# Fitting a minibinder to a metallo-hydrolase surface

How can a small helical protein cover a patch of phenylalanines, leucines and prolines while accommodating the charged and polar groups beside them? That is the problem posed by this target, an MBL-fold metallo-hydrolase superfamily protein from Deinococci. The structures and binding effects described here are computed estimates, plausible perhaps, but not measurements.

The target sequence, possibly one domain of the protein: MLSIQALTVGPLQENCYLLTDTQTQKAVLVDPGDEAERIIAAVNGFSLTAVWLTHAHFDHVGALSAVHRHFPVPVYLHPDDRELFAHAAQSAAFFGLVLEQPDLEPTPLTHGQTLTLGEHEATCLFTPGHAPGHMAFYLPEHGFVLAGDALFQGSVGRTDLPGGDHAQLLASIRRELLTLPDETRVLPGHGPETTVGTERRANPFLR

The starting 71-residue binder: MTLKEIQDNIVKKAEESGLTEIISSEELKKKFVDFLKEEGLDLEEDYDHFEVMDIAIKFLVKNNLQELIYN

Predicted structure:
């Protein structure tokens, strides 16, 4: 059985997700953004097998160095976010925030790749625009998508940071997210969950 | 963090990149204050992290300085 726990962390209130298979006791973390001790405590009792990154803005990787030191598992990231990843601590410092720069080499993601947690499968959906290497993780058997910062309840990701592209983001959302079934839950990197159907119908940025 | 702290960080990054040889630190500070006045904002008021980041990014984009965030 697959379980999902959201951990809202840090001053930017980023949603870290812990995916767990209760039968095999295997787990995956998505976007460990801050509060590493809290994240590590939540993983205890499970066997962490990977970290999946939707993108490498600093508020999505801020706990990664400490988490990876404790659990030295593969960290997946699309290579178009390599520069963001490499400069995460510098970017945080510009805004007066502190994070430890991860000293690791991410394993590359590609569009359409399958990632696994036990017998559960996620399809990687390349969704650039908020960040150049942004990925969403779709679990069709479980009816949800981890959408990172592409799609929010009533909004879309900002695109005015370096590497952002608004037209690209809207195209990504329409191609990869709005084509999913209406009841698909959208689990975002910030704020409350929504559904594909709700956002297709009512999101003002997508009309 | 405060808008004053962001102003200081913008100046620091501009000095490190050599931009202050073209736009002085004083001119850059004045541009930021003028931007805040135009937006109805106050350098000395408290804002949350999202607000400070949003304000800083808008200023940098308006002035074509957004690369200072990463460089």
């Amino acid at each position: 059985m697959l379980s999902i726990q959201a951990l809202t962390v840090g001053p930017l209130q980023e949603n870290c997700y812990l995916l767990t298979d209760t039968q095999t006791q295997k787990a995956v973390l998505v976007d460990p953004g801050d509060e590493a001790e809290r994240i590590i405590a939540a993983v205890n009792g499970f066997s962490l097998t990977a970290v999946w990154l939707t993108h490498a803005h600093f508020d999505h990787v801020g706990a990664l160095s400490a988490v990876h030191r404790h659990f030295p598992v593969p960290v997946y990231l699309h290579p178009d976010d390599r520069e963001l990843f490499a400069h995460a601590a510098q970017s945080a410092a510009f805004f007066g925030l502190v994070l430890e720069q991860p000293d690791l080499e991410p394993t590359p993601l590609t569009h359409g790749q399958t990632l696994t947690l036990g017998e559960h499968e996620a399809t990687c959906l390349f969704t650039p625009g908020h960040a150049p290497g942004h990925m969403a993780f779709y679990l069709p058997e479980h009816g949800f998508v981890l959408a990172g910062d592409a799609l929010f309840q009533g909004s879309v990701g900002r695109t005015d940071l370096p590497g952002g592209d608004h037209a690209q983001l809207l195209a990504s959302i329409r191609r990869e997210l709005l084509t999913l079934p209406d009841e698909t839950r959208v689990l975002p990197g910030h704020g409350p969950e929504t559904t594909v159907g709700t956002e297709r119908r009512a999101n003002p940025f997508l009309r | 963090m405060t808008l004053k702290e962001i102003q200081d960080n913008i100046v620091k990054k501009a000095e490190e990149s050599g931009l202050t040889e073209i736009i002085s630190s004083e001119e850059l500070k004045k541009k930021f204050v003028d931007f805040l006045k135009e937006e109805g904002l106050d350098l000395e008021e408290d804002y949350d992290h999202f607000e400070v980041m949003d304000i800083a990014i808008k200023f940098l984009v308006k002035n074509n300085l957004q690369e200072l965030i990463y460089n």

Each candidate makes one substitution in the parent sequence, meaning the best binder so far.

## The hydrophobic patch

Binder Ile69, in helix 4, rests against target Ser91, Phe94 and Phe95. Would glutamine in place of Ile69 tighten or loosen the binder's hold on the target?

It loosens it greatly, by prediction, so isoleucine stays. No reliable bound arrangement emerges, possibly because a polar amide is poorly suited to burial beside aromatic rings.

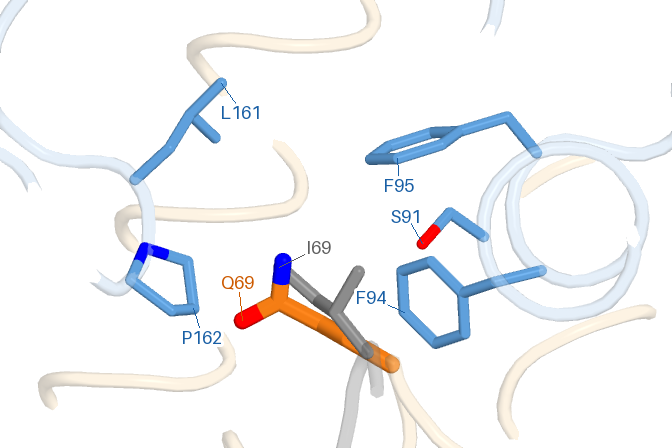
Glutamine (orange) in place of Ile69 (gray), with target Ser91, Phe94 and Phe95 in blue. Here and below, any dashes link polar atoms that lie close in one sampled model; the text counts only contacts that most of the models share.

Binder Phe50, in helix 3, only grazes target Leu12. Does isoleucine in place of Phe50 give a stronger binder, a weaker one, or no change?

A much stronger predicted binder, which becomes the parent sequence. Ile50 packs against target Leu12, and binder His49 gains a hydrogen bond to the backbone of target Phe95. The compact, branched side chain may let the helix settle more snugly.

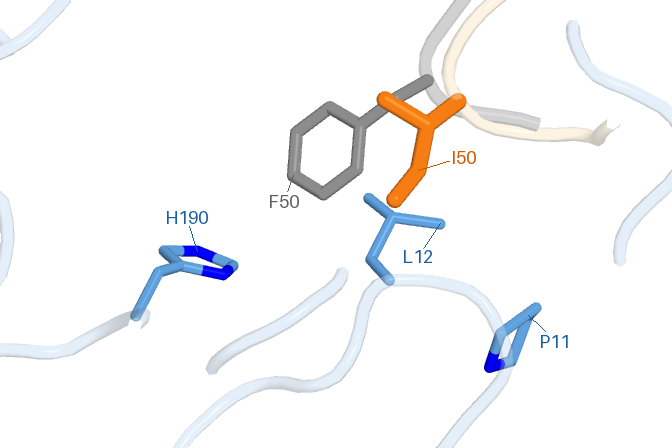
Isoleucine in place of Phe50, with target Pro11, Leu12 and His190.

With arginine in place of Ile69, the binder residue meeting target Ser91, Phe94 and Phe95, how does affinity compare with the parent sequence's?

It is predicted to fall far short, and Ile69 remains. The candidate cannot be placed with confidence. As with glutamine, the likely difficulty is a polar group in greasy surroundings.

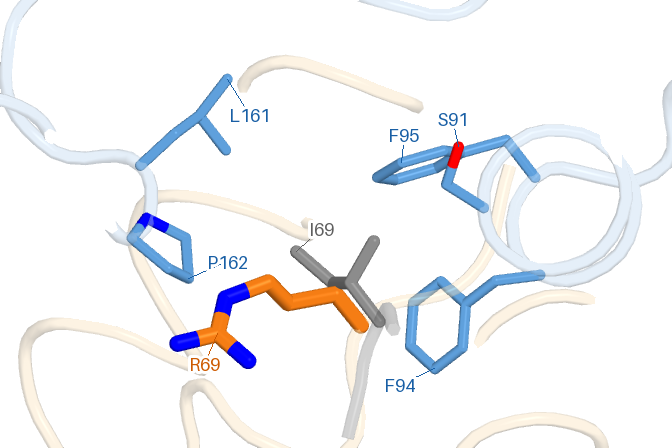
Arginine in place of Ile69, overlaid on the earlier pose, with target Ser91, Phe94 and Phe95.

## Around the target's Asp160–Pro162 loop

Binder Val61, in helix 3, leans on target Asp160. Would serine in place of Val61 help or hurt binding?

Neither, in the prediction, and valine is kept. Serine hardly reaches the aspartate, but binder Ile57 now touches it, and binder Asn9 packs against target Phe94. These gains may offset the loss.

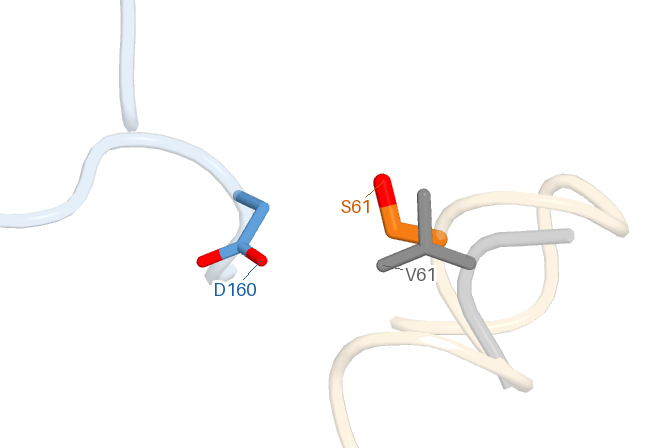
Serine in place of Val61, with target Asp160.

Binder Tyr70, in helix 4, contacts target Leu84, Ser91 and Pro162. Is binding stronger, weaker or unchanged with phenylalanine in place of Tyr70?

Much weaker as modelled, so tyrosine stays. The ring still meets target Leu84 and Pro162 but loses Ser91. The hydroxyl probably suits this partly polar spot, although no specific hydrogen bond is evident.

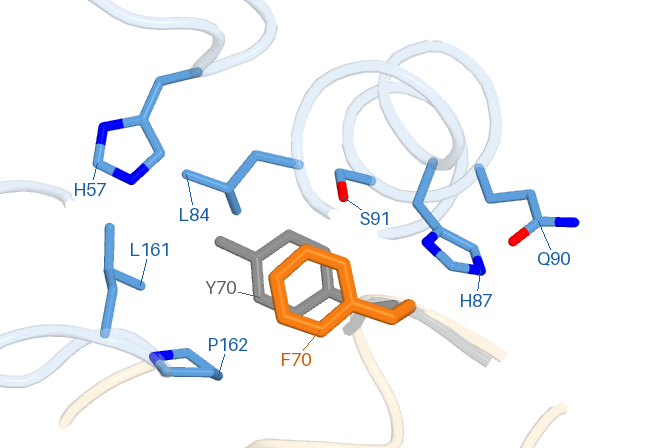
Phenylalanine in place of Tyr70, with target Leu84, Ser91 and Pro162.

Binder Glu67, also in helix 4, lies against target Pro162. How does a candidate with arginine in place of Glu67 compare with the parent sequence?

Its expected affinity is far lower, and it is dropped. No dependable complex is found. Charge reversal or extra bulk could be responsible.

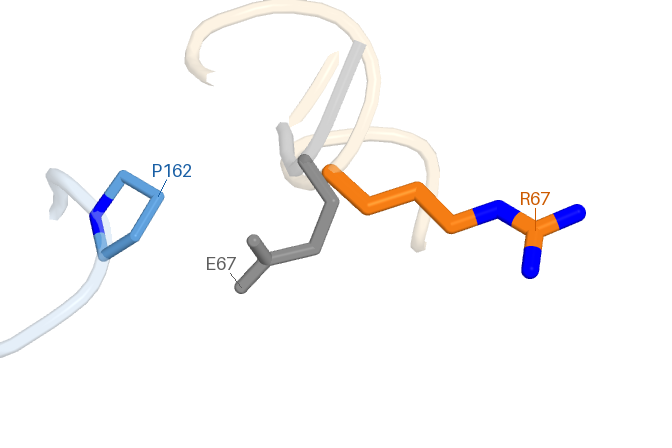
Arginine in place of Glu67, overlaid on the earlier pose, with target Pro162.

At that same contact with target Pro162, would serine in place of Glu67 raise or lower affinity?

It lowers it, the prediction says, so glutamate remains. Serine makes no lasting contact and is probably too short. Together with arginine's result, this suggests that both reach and charge may matter.

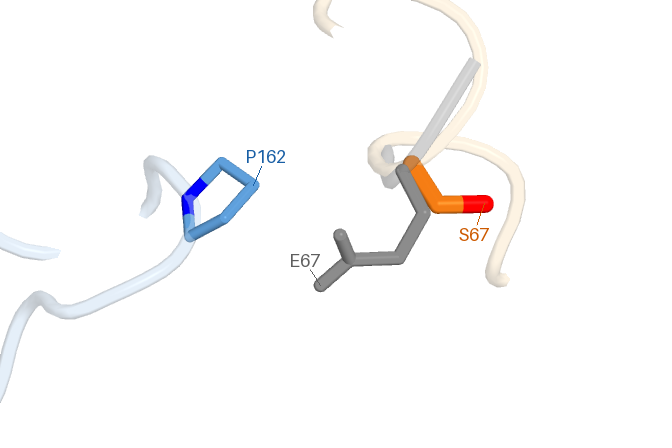
Serine in place of Glu67, with target Pro162.

## Around target Phe94

Binder Lys13, in helix 1, lies along target Phe94. Does phenylalanine in place of Lys13 strengthen binding, weaken it or leave it alone?

It strengthens predicted binding and is carried forward. Phe13 covers target Ala93 as well as Phe94, plausibly because a flat ring offers a broader nonpolar face. Binder Asn9 gains a hydrogen bond to target Ala93's backbone and packing against Phe94. Binder Ala56 now meets target Phe95, while binder His49 loses its hydrogen bond there.

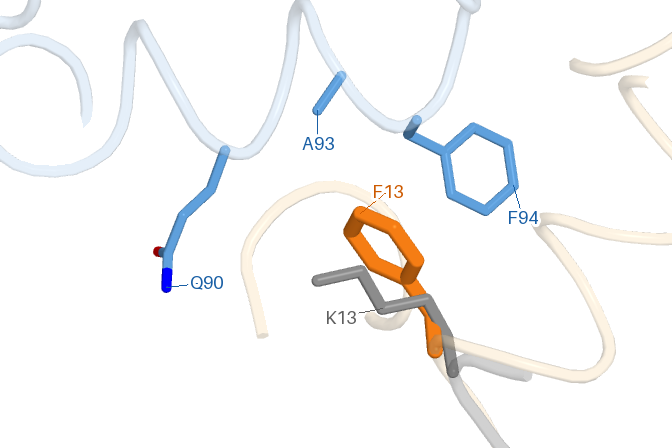
Phenylalanine in place of Lys13, with target Gln90, Ala93 and Phe94.

Binder Phe13 now spans target Ala93 and Phe94. How does glutamine in place of Phe13 fare against the parent sequence?

It falls short in computed affinity and is set aside. Glutamine keeps only target Phe94, apparently covering less than the ring. Binder Ile6 gains contact with that residue, but binder Asn9 and Ala56 lose their packing.

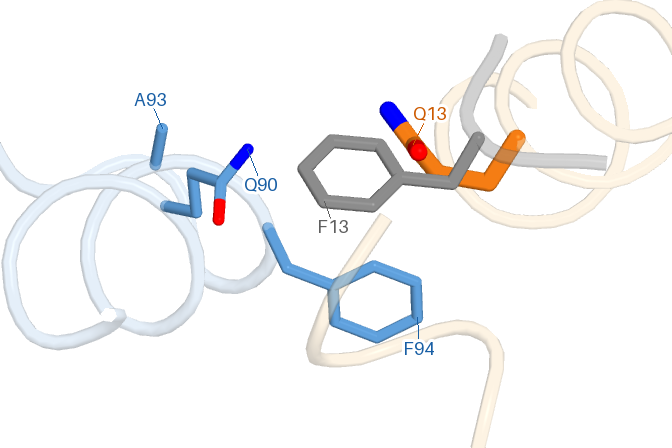
Glutamine in place of Phe13, with target Gln90, Ala93 and Phe94.

Binder Leu68, in helix 4, just brushes target Phe94. Would tyrosine in place of Leu68 improve or impair binding?

It is predicted to impair it greatly, so leucine stays. Tyrosine finds no stable contact, and binder Glu67 loses touch with target Pro162. The larger ring may disturb how helix 4 sits.

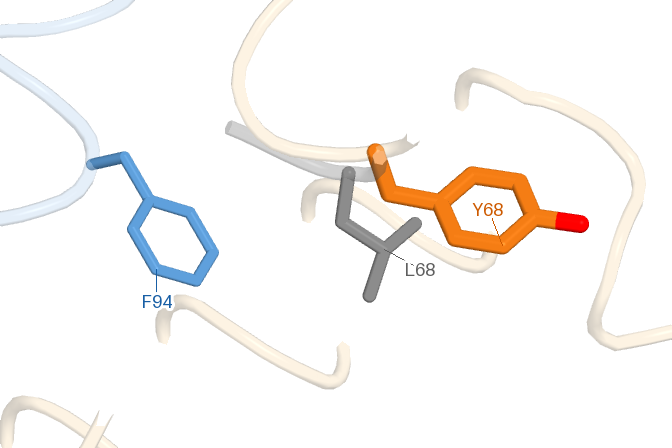
Tyrosine in place of Leu68, with target Phe94.

Where does leucine in place of Phe13, the binder's ring against target Ala93 and Phe94, belong: stronger, weaker or unchanged?

Far weaker by prediction, and Phe13 is retained. Leucine touches only target Phe94, against which binder Asn9 no longer packs. Shape seems to matter beyond hydrophobicity, though the contacts do not explain why the loss exceeds glutamine's.

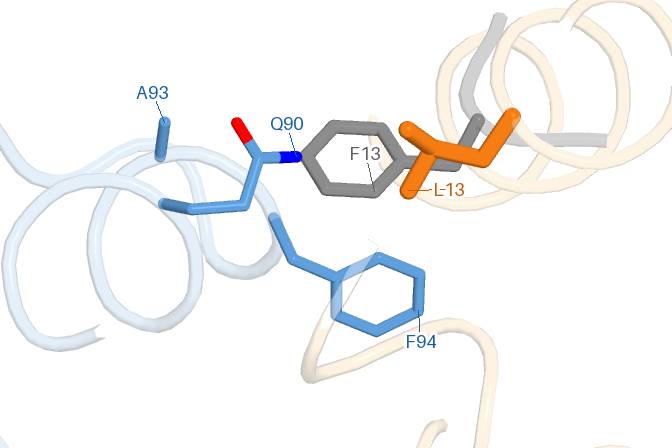
Leucine in place of Phe13, with target Gln90, Ala93 and Phe94.

## Between target Leu12, Phe58 and Phe95

Binder Met53, in helix 3, nestles against target Leu12, Phe58 and Phe95. How does tyrosine in place of Met53 compare with the parent sequence?

It comes out ahead in predicted affinity and becomes the parent sequence. Tyr53 has the same partners, so the gain may come from a rigid ring fitting this aromatic cluster better than a flexible chain.

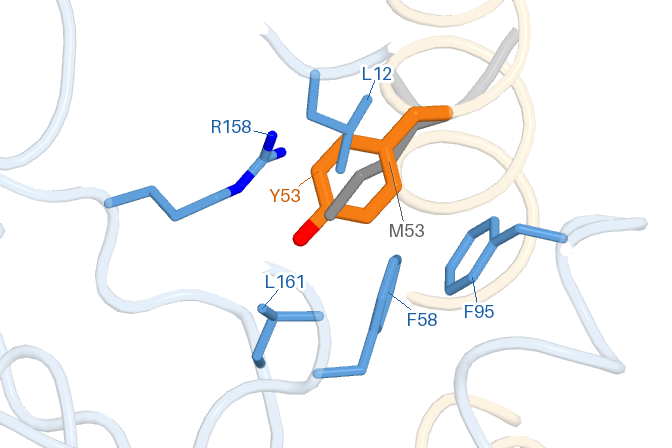
Tyrosine in place of Met53, with target Leu12, Phe58 and Phe95.

Would threonine in place of Tyr53, which touches target Leu12, Phe58 and Phe95, give a weaker or a stronger binder?

A weaker one, as computed, so tyrosine is kept. Threonine holds only target Phe95, presumably lacking the reach of methionine or tyrosine.

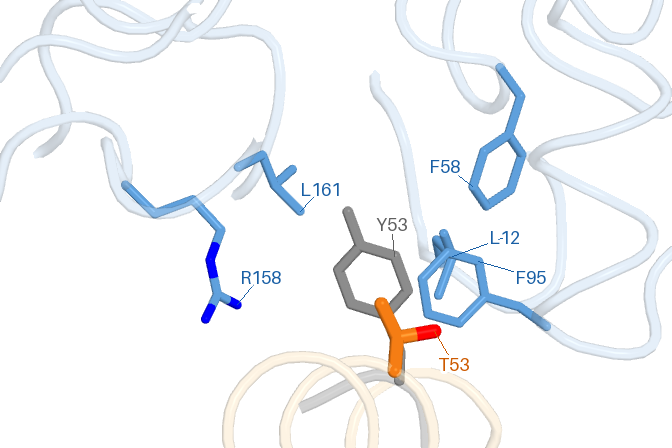
Threonine in place of Tyr53, with target Leu12, Phe58 and Phe95.

## Binder loops and backbone contacts

Binder Asp42 sits in a loop with no persistent target contact. Is binding stronger, weaker or unchanged with glutamate in place of Asp42?

Essentially unchanged in the prediction, and aspartate stays. Glutamate also remains clear of the target, so its extra length probably matters little.

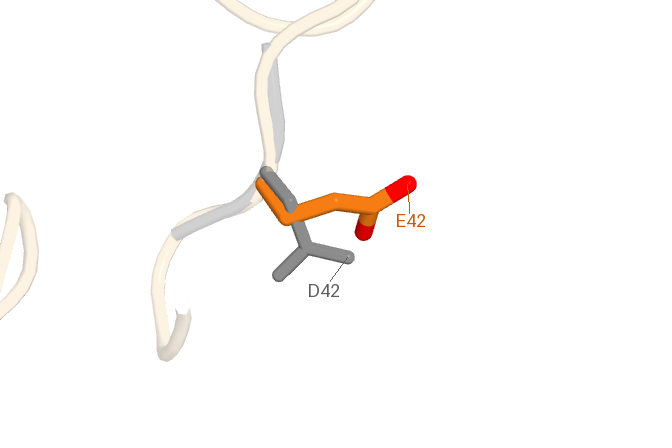
Glutamate in place of Asp42, with no target residue near enough to draw.

Binder Asn71, in the terminal loop, makes a backbone hydrogen bond to target Gln90. How does glutamine in place of Asn71 compare with the parent sequence?

Its expected affinity is a close match, and asparagine is retained. The bond persists, likely because it does not depend on the side chain.

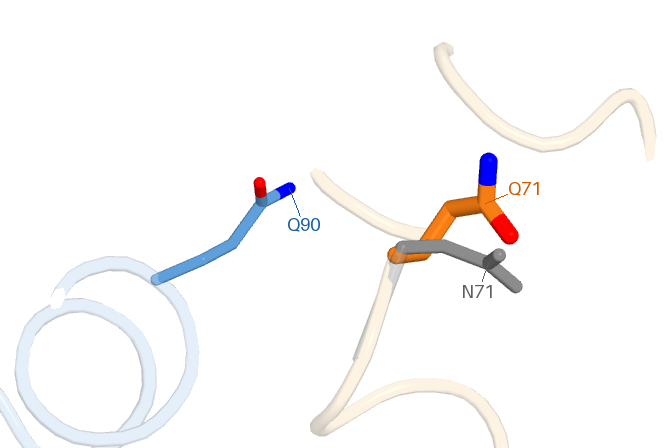
Glutamine in place of Asn71, with target Gln90.

Binder Asn9, in helix 1, hydrogen-bonds to the backbone of target Ala93 and Phe94 and rests against the latter. Would tryptophan in place of Asn9 help or hurt?

It hurts predicted binding severely, so asparagine stays. No convincing placement emerges. The bulky indole probably cannot fit here or reproduce the small amide's hydrogen bonds.

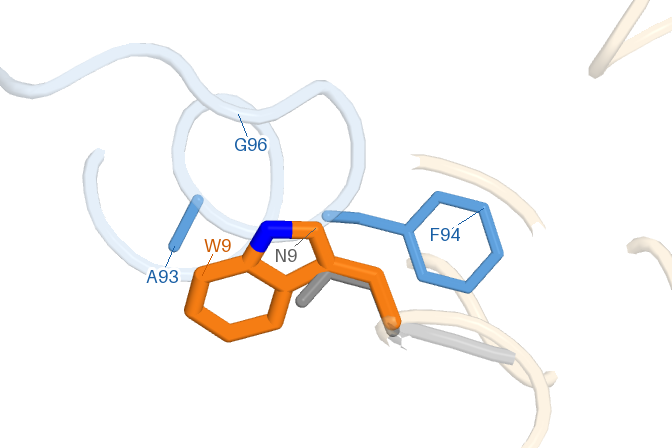
Tryptophan in place of Asn9, with target Ala93, Phe94 and Gly96.

## The whole interface

The best design carries isoleucine in place of Phe50, phenylalanine in place of Lys13 and tyrosine in place of Met53. It is predicted to bind far better than the starting binder, with a confidently modelled interface.

Its sequence: MTLKEIQDNIVKFAEESGLTEIISSEELKKKFVDFLKEEGLDLEEDYDHIEVYDIAIKFLVKNNLQELIYN

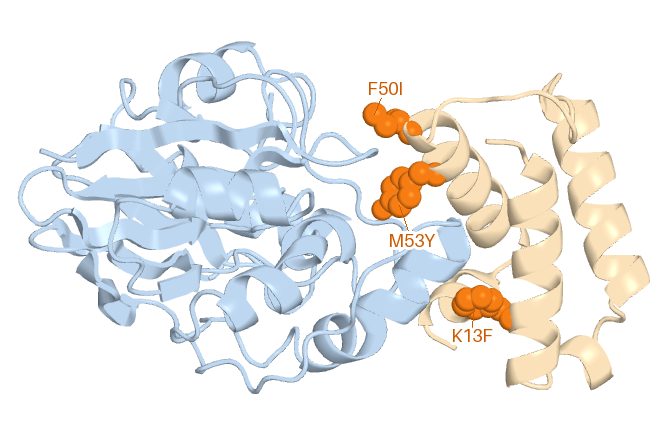
The final complex, with the target pale blue, the binder pale orange and the substituted side chains as orange spheres.

What does this target want from a binder?

The predictions favor well-fitted nonpolar cover for target Phe94, Phe95 and Leu12: aromatic rings at binder positions 13 and 53, and isoleucines at 50 and 69. They also favor keeping the binder's small amide at 9, tyrosine at 70, glutamate at 67 and leucine at 68. Binder Asp54 forms a modelled salt bridge with target Arg158, though its contribution is untested.

The predictions disfavor polar side chains at binder position 69, bulky rings at 9 and 68, arginine or serine at 67, and smaller replacements at 13 and 53. The modest substitutions tried at 42, 61 and 71 make little predicted difference.